Scientist: The binder covers a mostly helical surface of a Phenylobacterium response regulator, where aromatic rings and small side chains lie between charged residues.

The target sequence is MGRVLVVEDDHAICAFITDVLEEAGLETVCVQTDRAAYAVLATSPTFRALVLDINLGSGTTGYDVGRFARQAIPDLPVIYMSGETSESSFEAFGVSDSEFLAKPFTRDELLSALRKHEARTLTQTEGP

The starting 64-residue minibinder is PSEEEIIRIAVRLISPIRILRRERGDDDEEAERAFIREILEFFFELNGASPSVQRKIYRRILGQ

Structure prediction before any mutation:
């Protein structure tokens, strides 16, 4: 039974994501800091997806959490969330085969991002 | 998990964290140690690490 790890310091956004994912039959674990995310990932490297805010306050960023997570779980689907609309930082710093989700996002946009990763996993490659 | 396994996981957890911070040009040693301590506090709670295990981890990772 795979769970989705959500790294987001806004409790209302965590609740929204949890409601959307539970409606889709997915359990969630929400943590509010990069520090908690690192500890959870090291302890339980069994998540089926990672949804994370790029801006997590002091310390490291969501891009750092994503890189850490992929070292532990090489094919882990990663979706980065941002209130900023610039995709250039995502293209520069996001892990390979990840998705970007601009805030605010809808239920369908979140689910579509997750389905893109599932399709890639089943079809092997994204190439021509 | 055994006490030895908890210690091994902690070492594997912290090594890449130092690399990530140093790639960003952060060379403030006291800030790094504080950040690592915060991560380890969550880690100890998640794993039920005993005080003895916590001391071994602090010694190995922070040189205490």
């Amino acid at each position: 039974m795979g769970r989705v790890l959500v790294v987001e310091d806004d409790h209302a956004i965590c609740a929204f994501i949890t409601d959307v994912l539970e409606e889709a039959g997915l359990e969630t674990v929400c943590v509010q800091t990069d520090r908690a995310a690192y500890a959870v990932l090291a302890t339980s490297p069994t998540f089926r997806a990672l949804v994370l805010d790029i801006n997590l306050g002091s310390g490291t960023t969501g891009y750092d959490v994503g890189r850490f997570a992929r070292q532990a779980i090489p094919d882990l689907p990663v979706i980065y969330m941002s209130g900023e609309t610039s995709e250039s930082s995502f293209e520069a710093f996001g892990v390979s085969d990840s998705e970007f989700l601009a805030k605010p996002f809808t239920r369908d946009e979140l689910l579509s991002a997750l389905r893109k990763h599932e399709a890639r996993t089943l079809t092997q490659t994204e190439g021509p | 998990p055994s006490e030895e396994e908890i210690i091994r996981i902690a070492v594997r957890l912290i090594s890449p964290i130092r690399i990530l911070r140093r790639e960003r040009g952060d060379d403030d040693e006291e800030a790094e140690r504080a950040f690592i301590r915060e991560i380890l506090e969550f880690f100890f709670e998640l794993n039920g690490a005993s005080p003895s295990v916590q001391r071994k981890i602090y010694r190995r990772i922070l040189g205490q």

How do they meet?

Colleague: All the structures and outcomes here are computed, and none has been tested experimentally. The binder's first helix lies across the target's Y38, A42 and F68 and reaches D64. Its second helix follows the target's helix from D34 to T43.

Scientist: What does L13I do? That leucine, in the first helix, rests against the target's Y38, A42 and F68.

Colleague: It is predicted to be very harmful. Isoleucine keeps only A42, although binder I39 picks up target A39. Branching nearer the backbone may leave it short of the two rings.

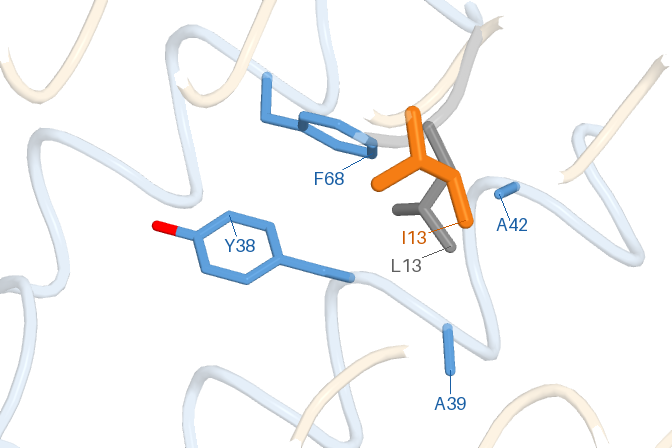
L13I beside target Y38, A39, A42 and F68, with the old side chain gray, the new one orange and target residues blue. The close-ups each come from a single predicted structure, whose polar contacts are dashed; the text counts only contacts that most of the models share.

Scientist: And I39W, in the second helix, where isoleucine touches the target's R35 and Y38?

Colleague: It comes out far behind the starting design in the prediction. The binder has no reliable placement, perhaps because tryptophan is too bulky for that space.

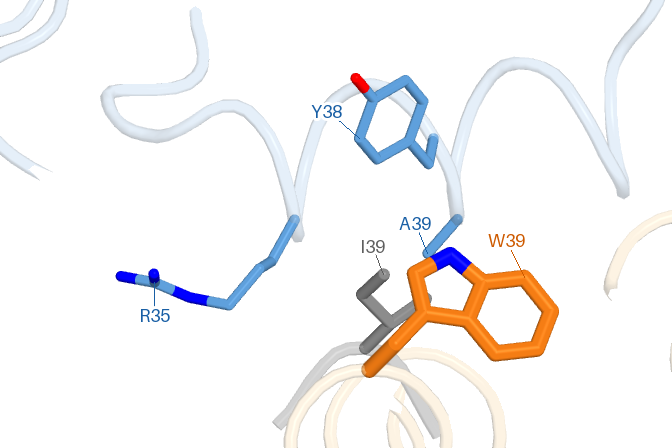
I39W with target R35, Y38 and A39.

Scientist: Nearby, binder F35 spans the target's D34, R35 and Y38 and its loop residues G59 and T60. What about F35L?

Colleague: Predicted affinity is lower. Leucine retains only R35, while binder L13 adds target A39. The broad ring probably covers ground that leucine cannot.

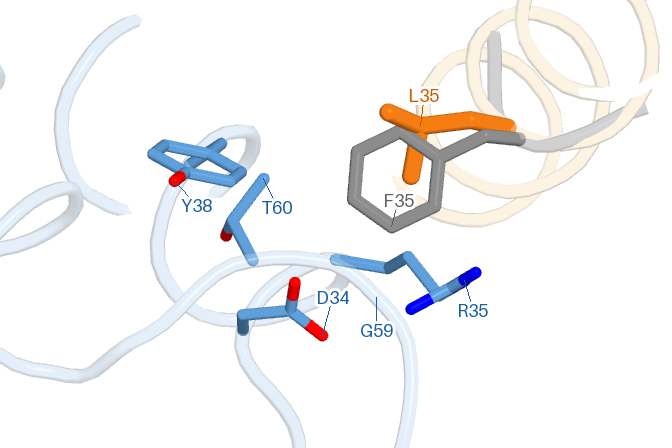
F35L with target D34, R35, Y38, G59 and T60.

Scientist: L20I changes a first-helix leucine that meets the target's Y38 and D64. How does it fare?

Colleague: It is predicted to be helpful, so it becomes the current lead and is carried forward. Isoleucine keeps D64 and trades Y38 for target T60. Its shape may suit the edge of that loop better.

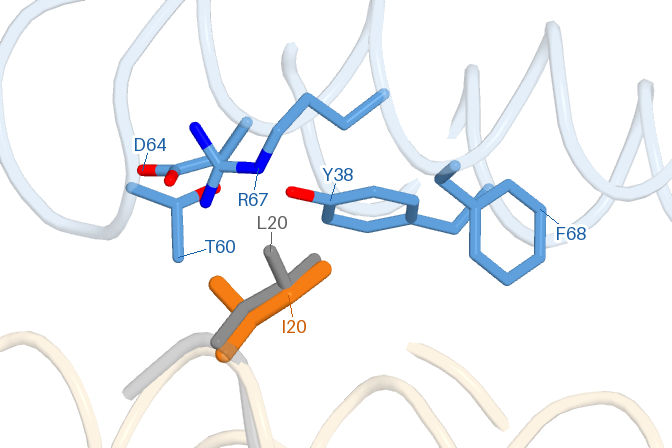
L20I with target Y38, T60, D64, R67 and F68.

Scientist: In the current lead, F35 touches the target's D34, R35, Y38 and T60. What does F35Y do?

Colleague: It is predicted to be harmless, with no gain, so phenylalanine stays. Tyrosine hydrogen-bonds to D34 and keeps R35 but leaves Y38 and T60. Binder I20 and L46 also lose target T60 and T43, respectively. The new bond may just offset the lost packing.

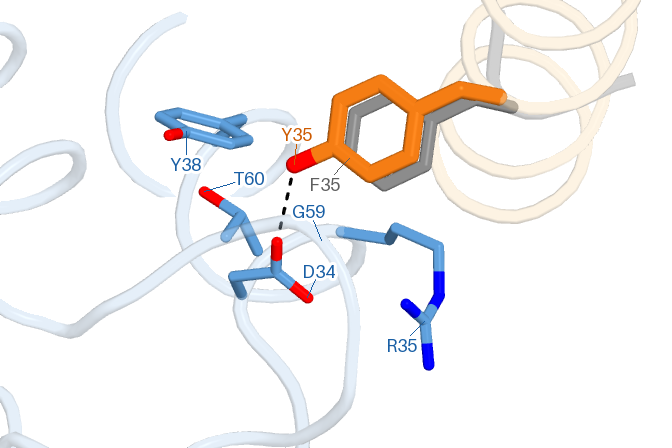
F35Y with target D34, R35, Y38, G59 and T60.

Scientist: How about I9Y+L13I+F43I? In the first helix, I9 meets target A42, and L13 meets Y38, A42 and F68. In the second, F43 grazes target A39 and T43.

Colleague: Predicted affinity is about unchanged, and the edits are not kept. Y9 reaches T43 and I43 settles on A39, while I13 only brushes its partners. Binder R12 gains a hydrogen bond to A42's backbone as binder N47 loses one to T43. Since L13I alone fares so badly in the starting design, the other differences may compensate for it.

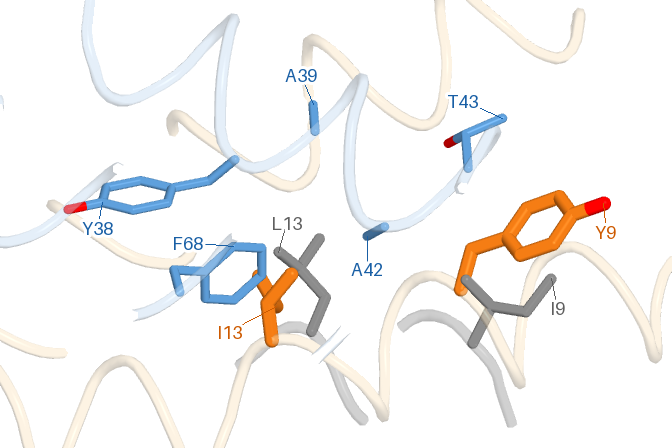
L13I and I9Y with target Y38, A39, A42, T43 and F68.

Scientist: Take I17K+F35N+F42L. First-helix I17 lies against the target's Y38 and F68, F35 covers D34, R35, Y38 and T60, and second-helix F42 meets R35 and A36.

Colleague: That design is far less likely to bind, by the model, and no dependable complex emerges. Putting charged and polar groups where hydrophobic ones cover Y38 is a plausible cause, though no single edit can be blamed.

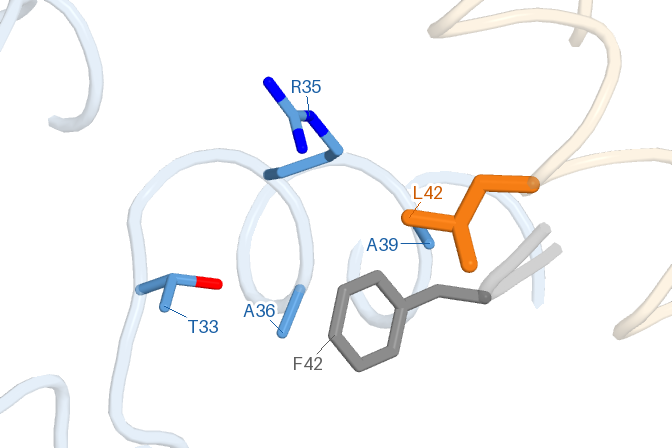
F42L with target T33, R35, A36 and A39.

Scientist: What of P16Y+E38W+I39Q? First-helix P16 touches target F68, second-helix E38 forms a salt bridge with target R35, and I39 sits against R35 and Y38.

Colleague: Predicted affinity is much lower. The binder's position is too uncertain to read contacts from. The edits remove a complementary charge, add two large rings and make a hydrophobic site polar, any of which could matter.

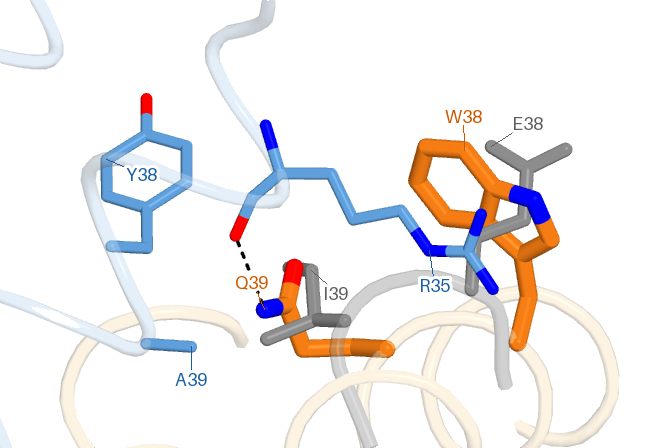
I39Q and E38W with target R35, Y38 and A39.

Scientist: And L13F+R24K+F43I? L13 spans the target's Y38, A42 and F68, first-helix R24 pairs with target D64, and F43 skims A39 and T43.

Colleague: It falls far behind in the prediction. K24 preserves the salt bridge, I43 meets A39 and a few contacts appear elsewhere, but F13 holds only F68. A rigid ring may fit poorly where leucine bridges three residues, although the lysine could also contribute.

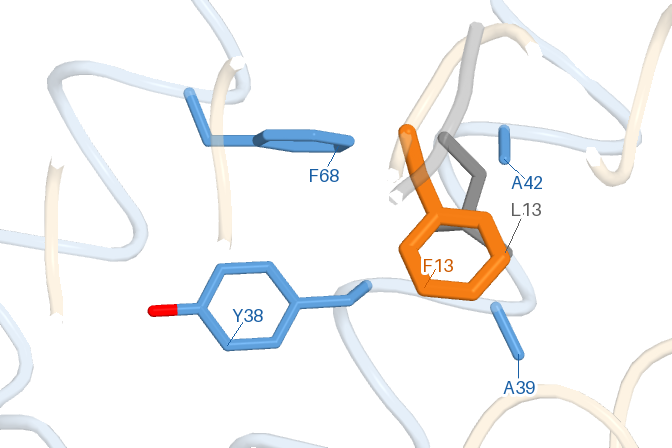
L13F with target Y38, A39, A42 and F68.

Scientist: L13M+I17L+F35Y changes three residues around target Y38. L13 also touches A42 and F68, I17 touches F68, and F35 touches D34, R35 and T60. What happens?

Colleague: It comes out level in the prediction, and the current lead stands. M13 keeps A42 and F68, L17 keeps both rings, and Y35 hydrogen-bonds to D34 while touching R35 and Y38. Neither Y35 nor binder I20 reaches T60. This patch seems to tolerate some swaps that preserve size and character.

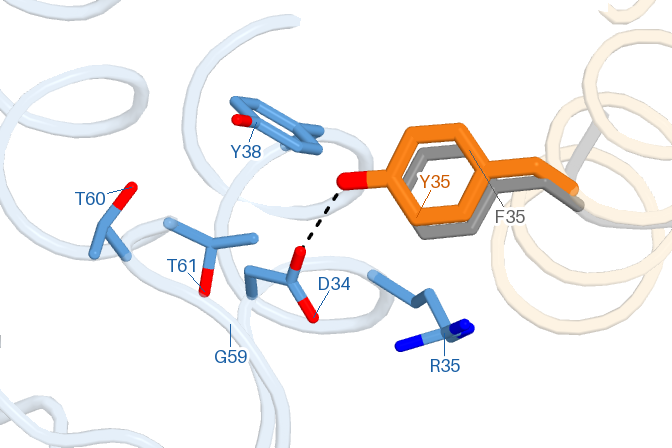
F35Y with target D34, R35, Y38, G59, T60 and T61.

Scientist: Consider I9L+R21Y+E38K. I9 rests on target A42, first-helix R21 has no lasting target contact, and E38 pairs with target R35.

Colleague: The combination is predicted to be very harmful. L9 scarcely reaches A42, Y21 finds no stable partner, and K38 touches R35 without a salt bridge. Binder R24 also loses its bridge to target D64. Placing lysine's positive charge beside arginine is a likely contributor.

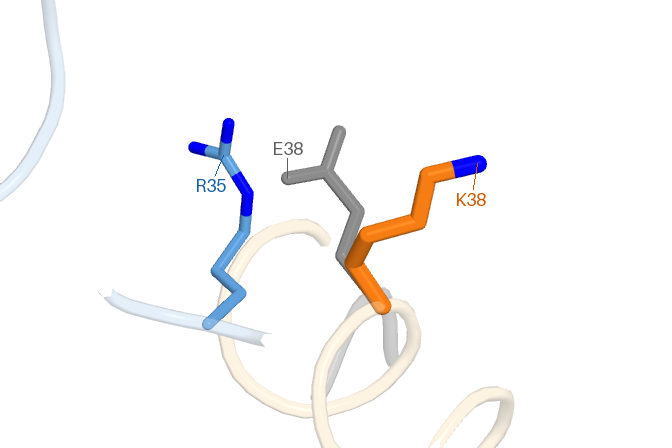
E38K with target R35.

Scientist: What about L46R? That second-helix leucine covers the target's A39, V40 and T43.

Colleague: By the model, the design is much less likely to bind. Arginine keeps only V40, and binder N47 loses its hydrogen bond to T43, though binder F43 now leans on that threonine. A long, charged side chain probably suits this small, largely nonpolar patch poorly.

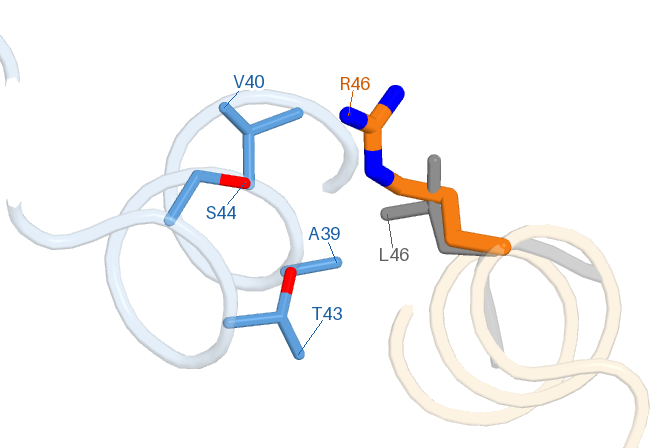
L46R with target A39, V40, T43 and S44.

Scientist: And F42L+F43M+L46F? F42 contacts the target's R35 and A36, F43 grazes A39 and T43, and L46 covers A39, V40 and T43.

Colleague: It comes out behind in the prediction. L42 and M43 keep the same partners and binder I39 gains A39, but F46 misses T43. The fit along this helix may be less snug, though such small contact changes do not settle the cause.

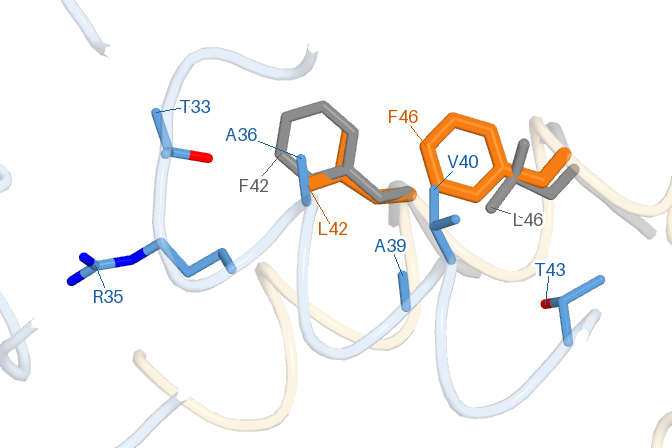
L46F and F42L with target T33, R35, A36, A39, V40 and T43.

Scientist: How does P16T+R21L+F42H fare? P16 touches target F68, R21 has no regular partner, and F42 meets target R35 and A36.

Colleague: Predicted affinity is higher, and all three edits join L20I in the current lead. T16 and H42 keep their predecessors' partners, L21 brushes target T60, and binder I17 loses F68. Those contacts do not explain the gain. Replacing proline may steady the first helix, but that edit is not tested alone.

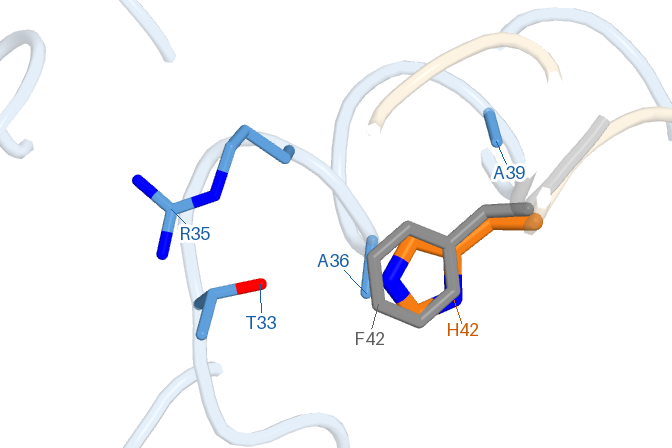
F42H with target T33, R35, A36 and A39.

Scientist: What does L13Q+F35V+L46I do? L13 lies on the target's Y38, A42 and F68, F35 on D34, R35, Y38 and T60, and L46 on A39, V40 and T43.

Colleague: It lands far behind the current lead in the prediction, with no trustworthy binding arrangement. Changing the polarity, size or branching of three broadly connected side chains probably disrupts too much packing.

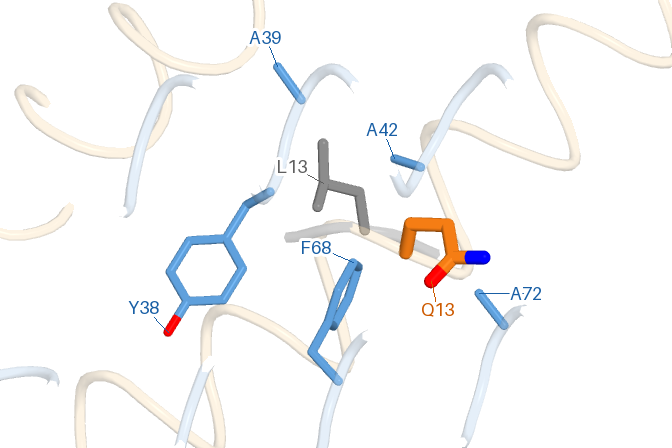
L13Q with target Y38, A39, A42, F68 and A72.

Scientist: And I20V+F43R+N47E? I20 now touches the target's D64 and F68, F43 skims A39 and T43, and second-helix N47 hydrogen-bonds to T43.

Colleague: Together they are predicted to be very harmful, and the binder cannot be placed with confidence. Valine may be too short, and two new charges may sit badly against an uncharged stretch of the target.

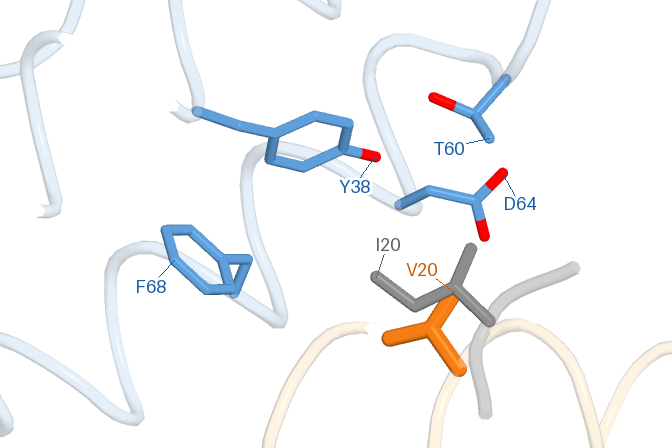
I20V with target Y38, T60, D64 and F68.

Scientist: How about I20R+R24H+H42M? I20 meets the target's D64 and F68, and H42 meets R35 and A36. R24 pairs with D64, touches T60 and hydrogen-bonds to the backbone of G59.

Colleague: Binding is far less likely, by the model, and no clear docking position emerges. Histidine probably lacks the reach and charge to replace R24, but the other edits could share the blame.

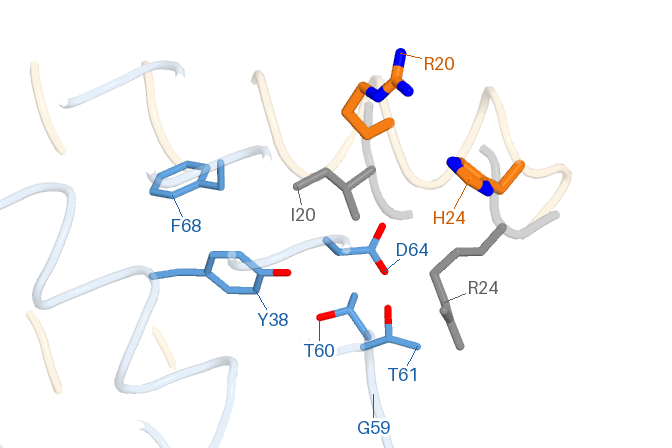
I20R and R24H, laid onto the earlier design's pose, with target Y38, G59, T60, T61, D64 and F68.

Scientist: H42F restores phenylalanine where histidine touches the target's R35 and A36. What follows?

Colleague: It is predicted to be harmless but no better, so histidine stays. Phenylalanine touches the same pair. Either ring seems to serve, which suggests that the earlier gain owes more to P16T, R21L or both.

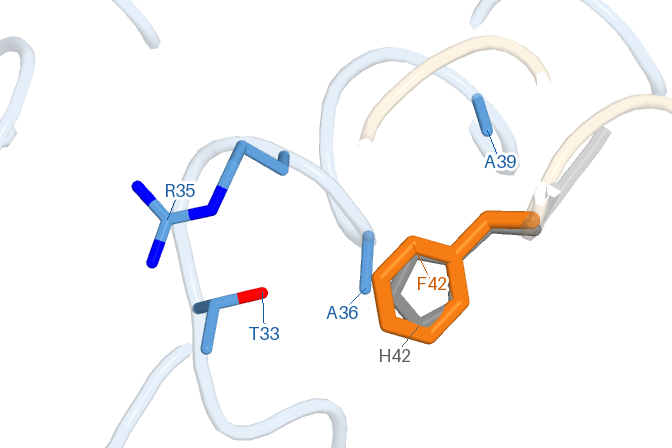
H42F with target T33, R35, A36 and A39.

Scientist: Which design is best overall?

Colleague: The one carrying P16T+L20I+R21L+F42H. It comes out far ahead of the start in the prediction, with a confidently modelled interface.

Its sequence is PSEEEIIRIAVRLISTIRIILRERGDDDEEAERAFIREILEHFFELNGASPSVQRKIYRRILGQ

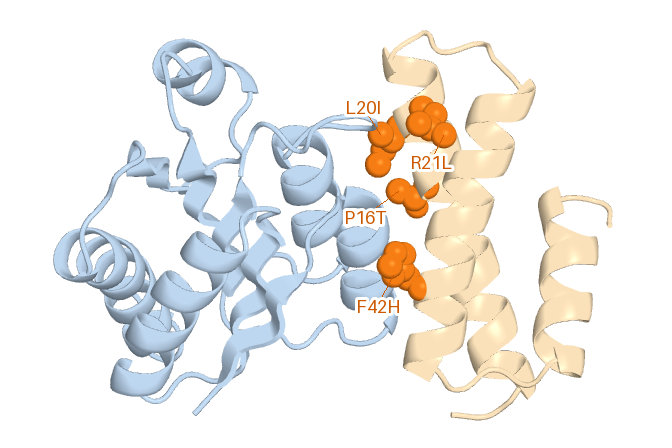
The final complex, with the target pale blue, the binder pale orange and side chains that differ from the start as orange spheres.

Scientist: So what does this target want from a binder?

Colleague: The predictions favor hydrophobic side chains of moderate size over the target's Y38, A42 and F68, supplied by binder I9, L13, I17 and I39, with T16 and I20 beside F68. They prefer phenylalanine or tyrosine at binder position 35, accept histidine or phenylalanine at 42, and favor leucine at 46 against target A39, V40 and T43. Around that core, they favor matched polar partners: binder R24 with target D64, binder E38 with target R35, and binder N47 with target T43.

Single edits argue against tryptophan at binder position 39, leucine at 35, arginine at 46, and isoleucine at 13 without other changes. Less directly, the combined edits warn against making the hydrophobic core polar or placing a positive charge opposite the target's R35.